Biochemist: The target is a PadR family transcriptional regulator from Chloroflexota, and the site is a mostly helical surface with some loop and strand. The binder is a nanobody, numbered sequentially along its chain.

Target: MKQDASRPGRESPEGRNSQSQMGQMRKGTTTLAILYLLADLGEPIHGYRIIRELEARSQGIFEFKEGLIYPRLHQMEQEGLLKSRWEGKHGTRRRKLYTITDKGRRQLEAELRQWEAFRQGMSLLLGLENAPS

Starting nanobody: QWQLVESGGGLVQAGGSLRLSCTASGFIFSIYRMGWYRQTAGNEREWVAFIRMSGNTYYADSVKGRFTISRDNAKNTVYLQMNSLKPEDTAVYYCAASDRARPGELHWGQGTPVTVSS

Here is the predicted structure of the unmutated complex.
Amino acid sequence: MKQDASRPGRESPEGRNSQSQMGQMRKGTTTLAILYLLADLGEPIHGYRIIRELEARSQGIFEFKEGLIYPRLHQMEQEGLLKSRWEGKHGTRRRKLYTITDKGRRQLEAELRQWEAFRQGMSLLLGLENAPS
Amino acid sequence: QWQLVESGGGLVQAGGSLRLSCTASGFIFSIYRMGWYRQTAGNEREWVAFIRMSGNTYYADSVKGRFTISRDNAKNTVYLQMNSLKPEDTAVYYCAASDRARPGELHWGQGTPVTVSS
Repeated sequence: MKQDASRPGRESPEGRNSQSQMGQMRKGTTTLAILYLLADLGEPIHGYRIIRELEARSQGIFEFKEGLIYPRLHQMEQEGLLKSRWEGKHGTRRRKLYTITDKGRRQLEAELRQWEAFRQGMSLLLGLENAPS
Repeated sequence: QWQLVESGGGLVQAGGSLRLSCTASGFIFSIYRMGWYRQTAGNEREWVAFIRMSGNTYYADSVKGRFTISRDNAKNTVYLQMNSLKPEDTAVYYCAASDRARPGELHWGQGTPVTVSS
């Protein structure tokens, strides 16, 4: 808790070399990220590959644990945002391939609008330079 | 009302350049993949270039190194920079948007004609 506020002239002493901090995505944005990924790729993809793509695209800033992502994928499928089919046969392990649905695309549009509003609001509150409004 | 409006076509001599633009309205441009196709008389439309929402680009072999696709999400616009033009590039060029949630479904513009004279 006790924060040393007196730092050298480099204005962000608390930010010194700590940008590699891994963290969980906020609850409301995991669905957005999954929907965006599936829409961008445009092809069926395994849950394992979803996790790897999300980690790669976030450059490791976010951690996407299987124990959180697979239940989320299941819930999104139950809500009709995704659909899946099994792939594999002949005694091999079967894995689900996921695809975004029309309902999922509509949700993506809604989530993106909400995210952009949130991002802009937080930038103003935090005194960060906002792109021209 | 989805609209895609192409512009920038015209007559140009071989070896010259043109920049095509396609401005979109009526949908959230930034969550669609965009592409350029072209069509000559009596033939089916031919894929030319494609750009993902993420910015990754893909080109038909016949235009690699000469054409560049790009997008500006703030302006709802996709571009096709065409350099080193050849007479065989003569065609009507179409902008297209794809959501891939439905296989094979594309939204098309009206097209902009490009003529490359020798």

Structural biologist: Every structure and outcome here is a computed prediction rather than a measurement. All edits are in the nanobody, and each variant is compared with the parent sequence, the best design so far.

Biochemist: True or false: M53S, N56D and T57I would favor binding.

Structural biologist: False; they are predicted to disfavor it. CDR2 loses a methionine and gains an acid, but neither this variant nor the starting nanobody docks reliably, so contacts offer no explanation.

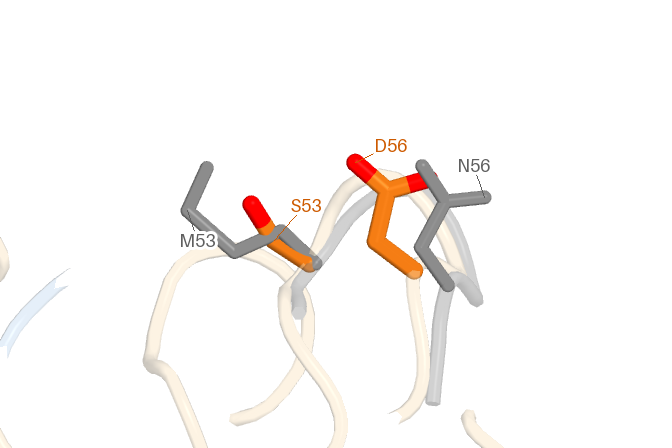
M53S and N56D, with the old binder overlaid on the new pose: old side chains are gray, new ones orange, and target residues, blue when drawn, are too distant to appear. These views use one predicted model apiece and draw its polar contacts as dashes; a bond that most other predictions lack is treated as absent in the text.

Biochemist: Classify the R52F, M53S, A101D, R102N variant as affinity-enhancing, affinity-reducing or neutral.

Structural biologist: Affinity-reducing, as modelled. CDR2 and CDR3 shed positive charge, and the placement stays uncertain.

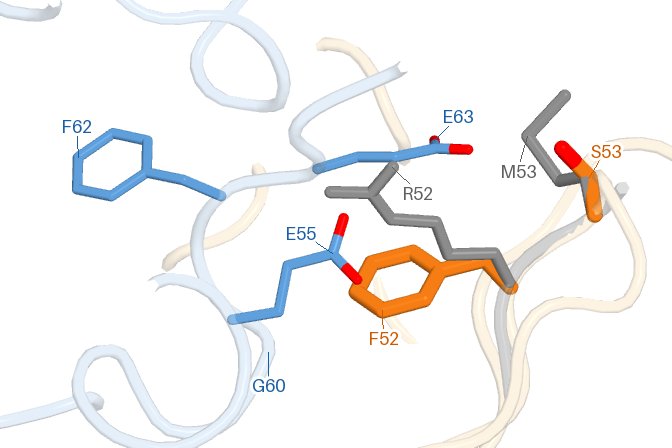
R52F and M53S near target E55, F62 and E63, with the old binder overlaid on the new pose.

Biochemist: With I31P, R33Y and R52K, is binding increased, decreased or unchanged?

Structural biologist: Decreased, in the prediction. Proline may constrain CDR1 unhelpfully, but there is no dependable complex to check.

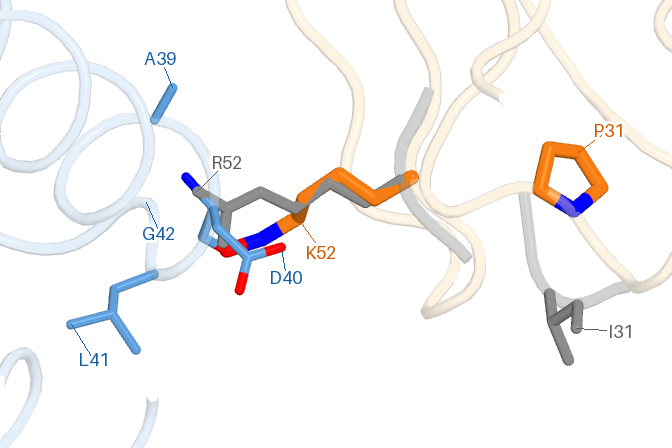
I31P and R52K near target A39 to G42, with the old binder overlaid on the new pose.

Biochemist: Are R33N, M53L and R100F likely to strengthen binding?

Structural biologist: No, they are expected to weaken it. Two arginines become uncharged residues, and no clear interface emerges.

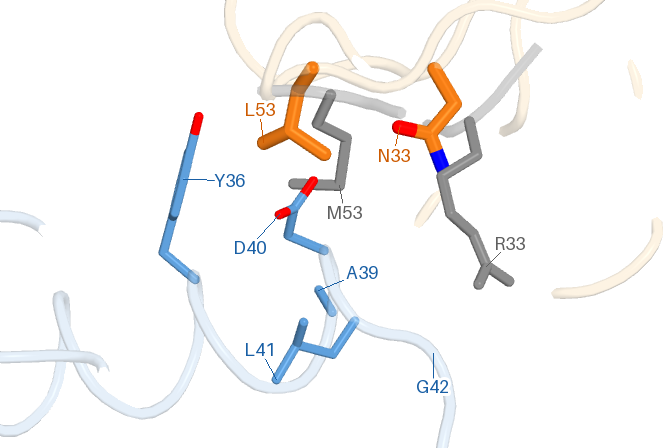
M53L and R33N beside target Y36, A39, D40 and G42.

Biochemist: Rate S30R, R33D, M53L and R100P together.

Structural biologist: Harmful to predicted binding. Charge is rearranged in CDR1 and proline enters CDR3, but the docking is too uncertain to reveal a cause.

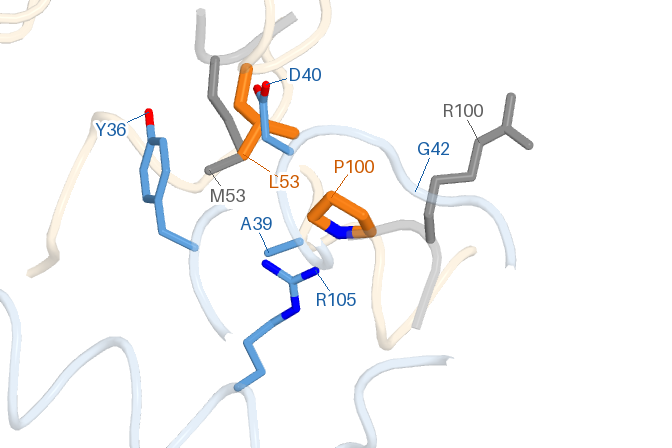
M53L and R100P with target Y36, D40, G42 and R105.

Biochemist: Suppose S30V, R33K and A101E were present. Would this be a poorer binder?

Structural biologist: Yes, a poorer one, as computed. Lysine preserves the charge at binder position 33, but its partners, if any, are unresolved.

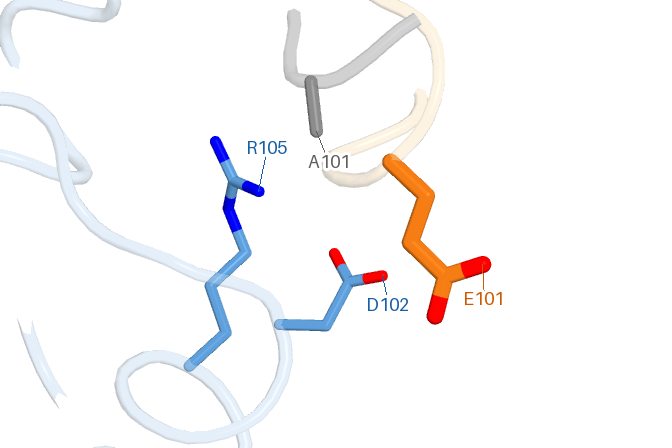
A101E near target D102 and R105, with the old binder overlaid on the new pose.

Biochemist: True or false: I28T, F29D and A101D would favor binding.

Structural biologist: False; predicted binding is about the same. CDR1 becomes more polar without settling on a site, and the parent sequence stays.

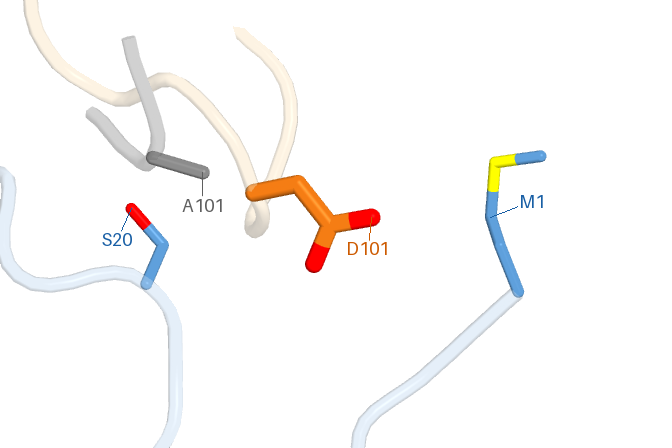
A101D near target M1 and S20, with the old binder overlaid on the new pose.

Biochemist: How would you classify I28Q, S30W, R52V and D99I for affinity?

Structural biologist: Affinity-reducing, by prediction. New hydrophobic side chains across the loops yield no convincing fit.

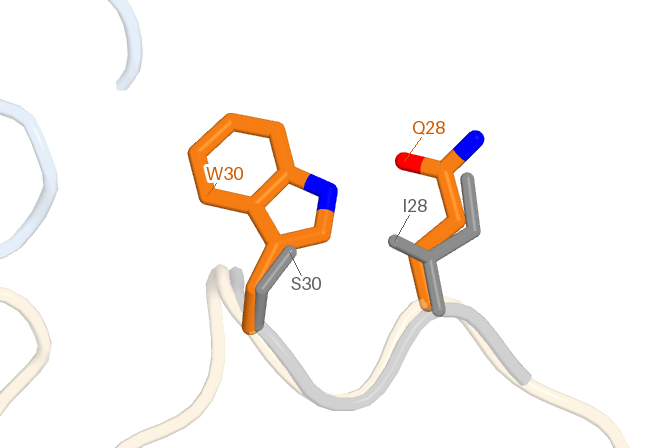
I28Q and S30W, with the old binder overlaid on the new pose and no target residue near enough to draw.

Biochemist: Do M53V, S54I and R102K leave binding increased, decreased or unchanged?

Structural biologist: Decreased, as modelled. CDR2 gains adjacent branched side chains, with no trustworthy contacts to interpret. The parent sequence is still the starting nanobody.

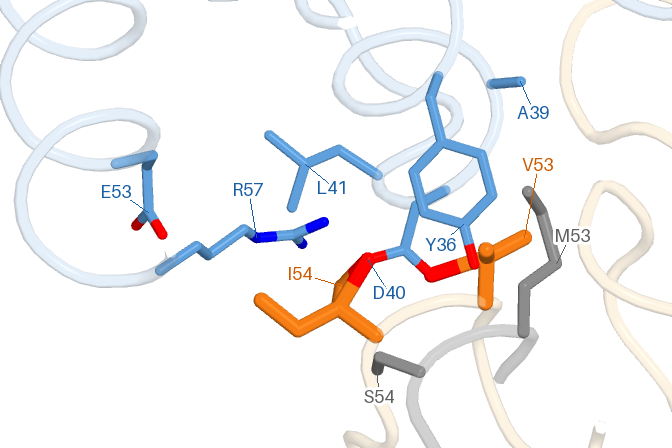
M53V and S54I with target Y36, D40, L41 and R57.

Biochemist: Are I28T, S30R, M53L and E105D likely to strengthen binding?

Structural biologist: Yes, that is the prediction, and a defined interface appears. In CDR1, T28 hydrogen-bonds to target E109, while binder R30 lies against target L112 and forms a salt bridge with target E116. Arginine suits that patch, offering an aliphatic stem and a charged tip. In CDR2, L53 rests on target Y36, A39 and D40, with a backbone hydrogen bond to that aspartate. Binder D105 makes no lasting contact.

I28T, S30R and M53L all occur in earlier variants that bring no gain, so their context seems to matter. This becomes the parent sequence.

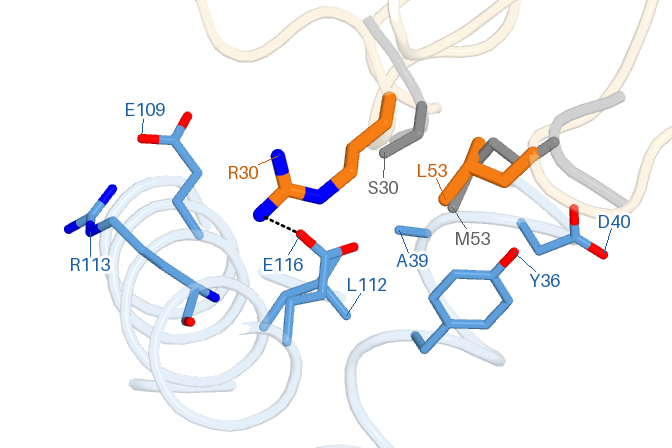
M53L and S30R with target Y36, A39, D40, L112 and E116.

Biochemist: Rate R30S, R52Y, L53S and N56D.

Structural biologist: Very harmful to predicted binding; the defined pose disappears. Serine is too short and uncharged to replace binder R30 at target E116, and offers little of binder L53's nonpolar surface, which may explain the drop. Binder R52, previously against target D40 and L41, also changes, whereas binder N56 has no stable contact to lose.

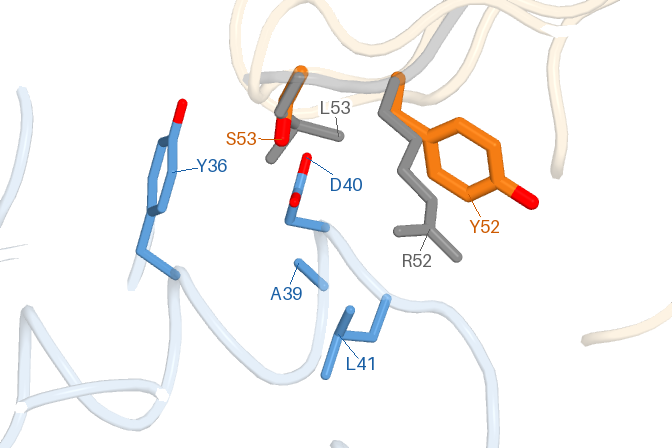
R52Y and L53S overlaid on the earlier pose, beside target Y36, A39, D40 and L41.

Biochemist: Suppose R33N, R52N and L53M were present. Would binding be poorer?

Structural biologist: No, it is predicted to be better. Where binder R33 leans on target G42, N33 hydrogen-bonds to the backbone of target A39 and D40, a good use for a short amide. Binder N52 still touches target D40 but no longer puts a positive charge near target R57, plausibly easing repulsion. Binder M53 keeps leucine's contacts. All three edits carry forward, though none is isolated.

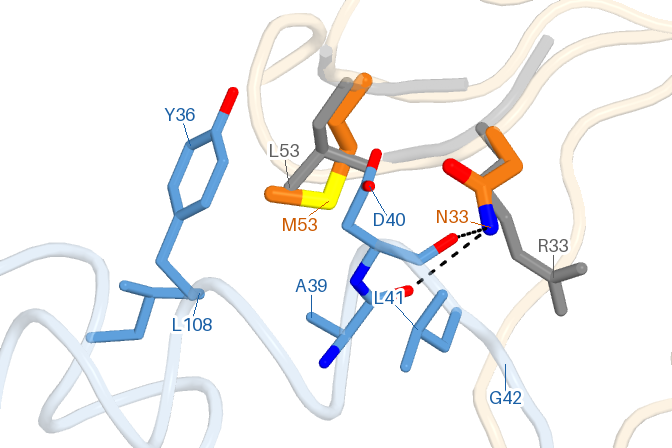
L53M and R33N with target Y36, A39, D40 and G42.

Biochemist: True or false: I31D, N33H and R100M would favor binding.

Structural biologist: False; they strongly disfavor modelled binding, and the placement becomes unreliable. In the parent sequence, binder I31 nestles against target R105, L108 and E109, where aspartate would plausibly sacrifice nonpolar contact and repel the glutamate. Histidine may also disturb binder N33's hydrogen bonds, and binder R100, which touches target G42, is replaced too.

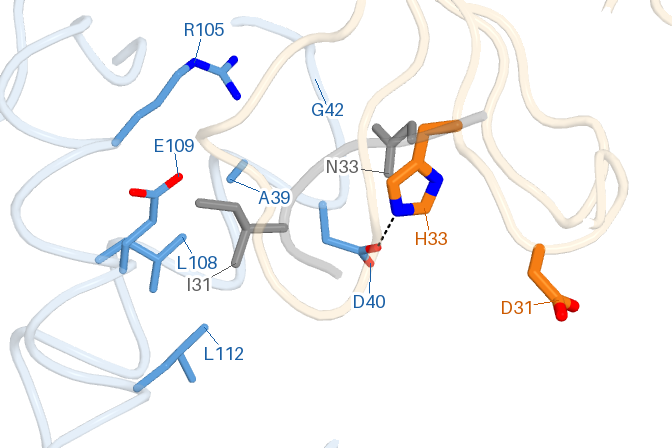
N33H and I31D with target A39, D40, R105, L108 and E109.

Biochemist: Classify T28S, I31L, N52D and S54D as affinity-enhancing, affinity-reducing or neutral.

Structural biologist: Sharply affinity-reducing in the prediction, with no settled pose. Binder N52 and S54 both contact target D40, the serine through hydrogen bonds, so aspartates there probably repel it. The milder CDR1 edits may also loosen the fit around target E109.

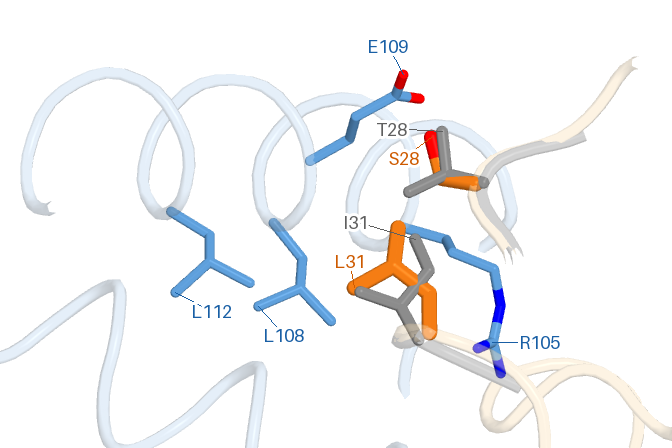
I31L and T28S overlaid on the earlier pose, beside target R105, L108, E109 and L112.

Biochemist: Classify binding with M53L, R100M and R102Q as increased, decreased or unchanged.

Structural biologist: Decreased, as computed. The edited positions hardly explain it: binder L53 and M100 retain the old contacts, and binder position 102 has no regular partner either way. Elsewhere, binder N33 loses its hydrogen bond to the target's D40 backbone, which may contribute.

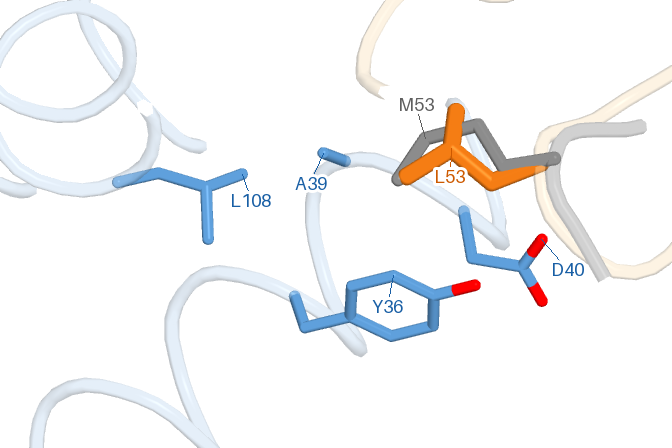
M53L with target Y36, A39, D40 and L108.

Biochemist: Are R30N, N52H and R102Y likely to strengthen binding?

Structural biologist: No, they are expected to weaken it greatly, and the docking loses definition. Asparagine cannot reproduce binder R30's salt bridge to target E116, and histidine may fit less well than binder N52 against target D40. The tyrosine's share is unclear.

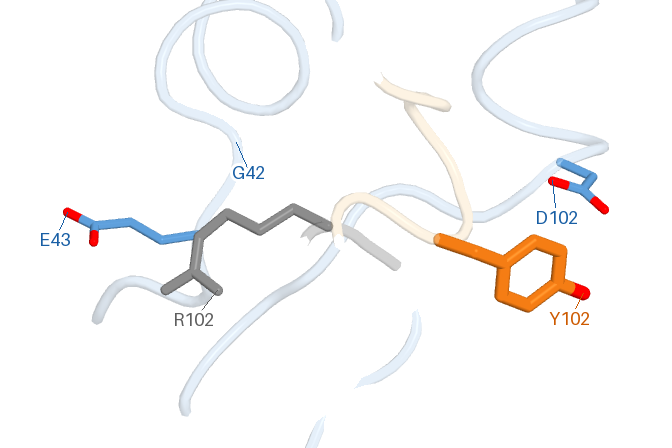
R102Y overlaid on the earlier pose, near target G42, E43 and D102.

Biochemist: Rate N56S, S98G and A101Y.

Structural biologist: Beneficial to predicted binding. Binder A101 has no consistent partner, but the larger Y101 reaches target E43, and binder D99 now settles against target G42. CDR3 thus appears to cover this target loop better. Binder positions 56 and 98 make no steady contact before or after, though glycine could help CDR3 adjust. All three edits enter the parent sequence.

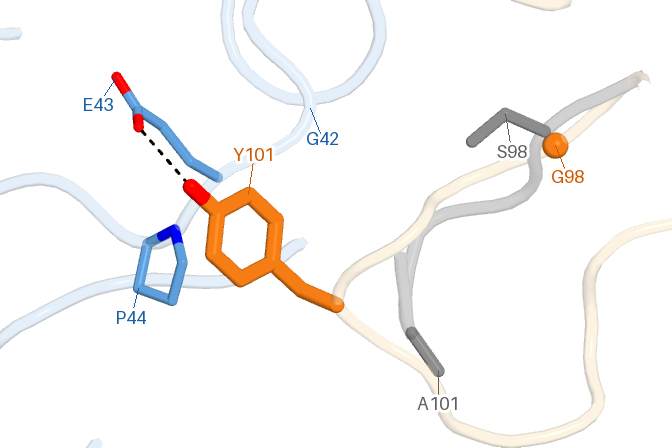
A101Y and S98G with target G42, E43 and P44.

Biochemist: Suppose N33W, M53F and R102H were present. Would the nanobody bind more poorly?

Structural biologist: Yes, far more poorly, as modelled, and the contacts don't readily say why. Binder W33 and F53 retain the hydrogen bonds and packing around target A39 and D40, new contacts form nearby, and binder H102 removes an arginine close to target K83. Binder D99 does lose touch with target G42, and the bulky rings may strain the fit.

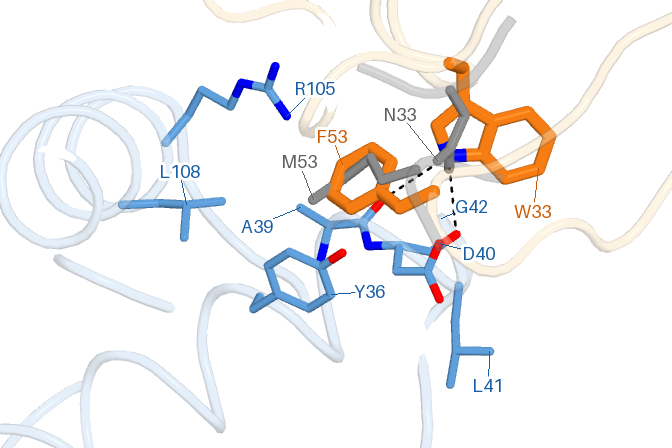
M53F and N33W with target Y36, A39, D40, G42 and L108.

Biochemist: Which design comes out best overall?

Structural biologist: The one carrying I28T, S30R, R33N, R52N, N56S, S98G, A101Y and E105D, with methionine restored at 53. It is predicted to bind far better than the start, with moderate confidence in its interface.

Final nanobody: QWQLVESGGGLVQAGGSLRLSCTASGFTFRIYNMGWYRQTAGNEREWVAFINMSGSTYYADSVKGRFTISRDNAKNTVYLQMNSLKPEDTAVYYCAAGDRYRPGDLHWGQGTPVTVSS

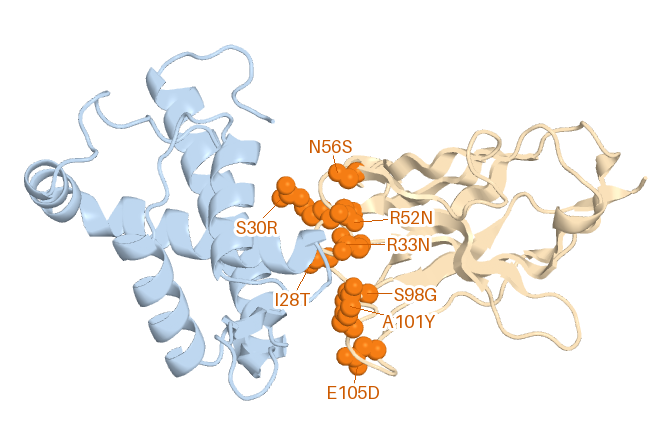
The final complex, with the target pale blue, the binder pale orange and side chains that differ from the start as orange spheres.

Biochemist: What does this target want from a binder?

Structural biologist: The predictions favor a CDR1 with a small hydroxyl side chain at 28 for target E109, arginine at 30 for target L112 and E116, and isoleucine at 31 for target L108, with binder Y32 against target R105. Around target A39 and D40, they favor small, neutral hydrogen-bonding residues at binder positions 33, 52 and 54, plus flexible, nonpolar methionine at 53 reaching target Y36. In CDR3, D99 and the aromatic Y101 cover target G42 and E43.

Because the edits come in groups, individual preferences are inferences. Still, the predictions argue against removing binder R30, placing acids at binder positions 31, 52 or 54, or putting bulky rings at 33 and 53.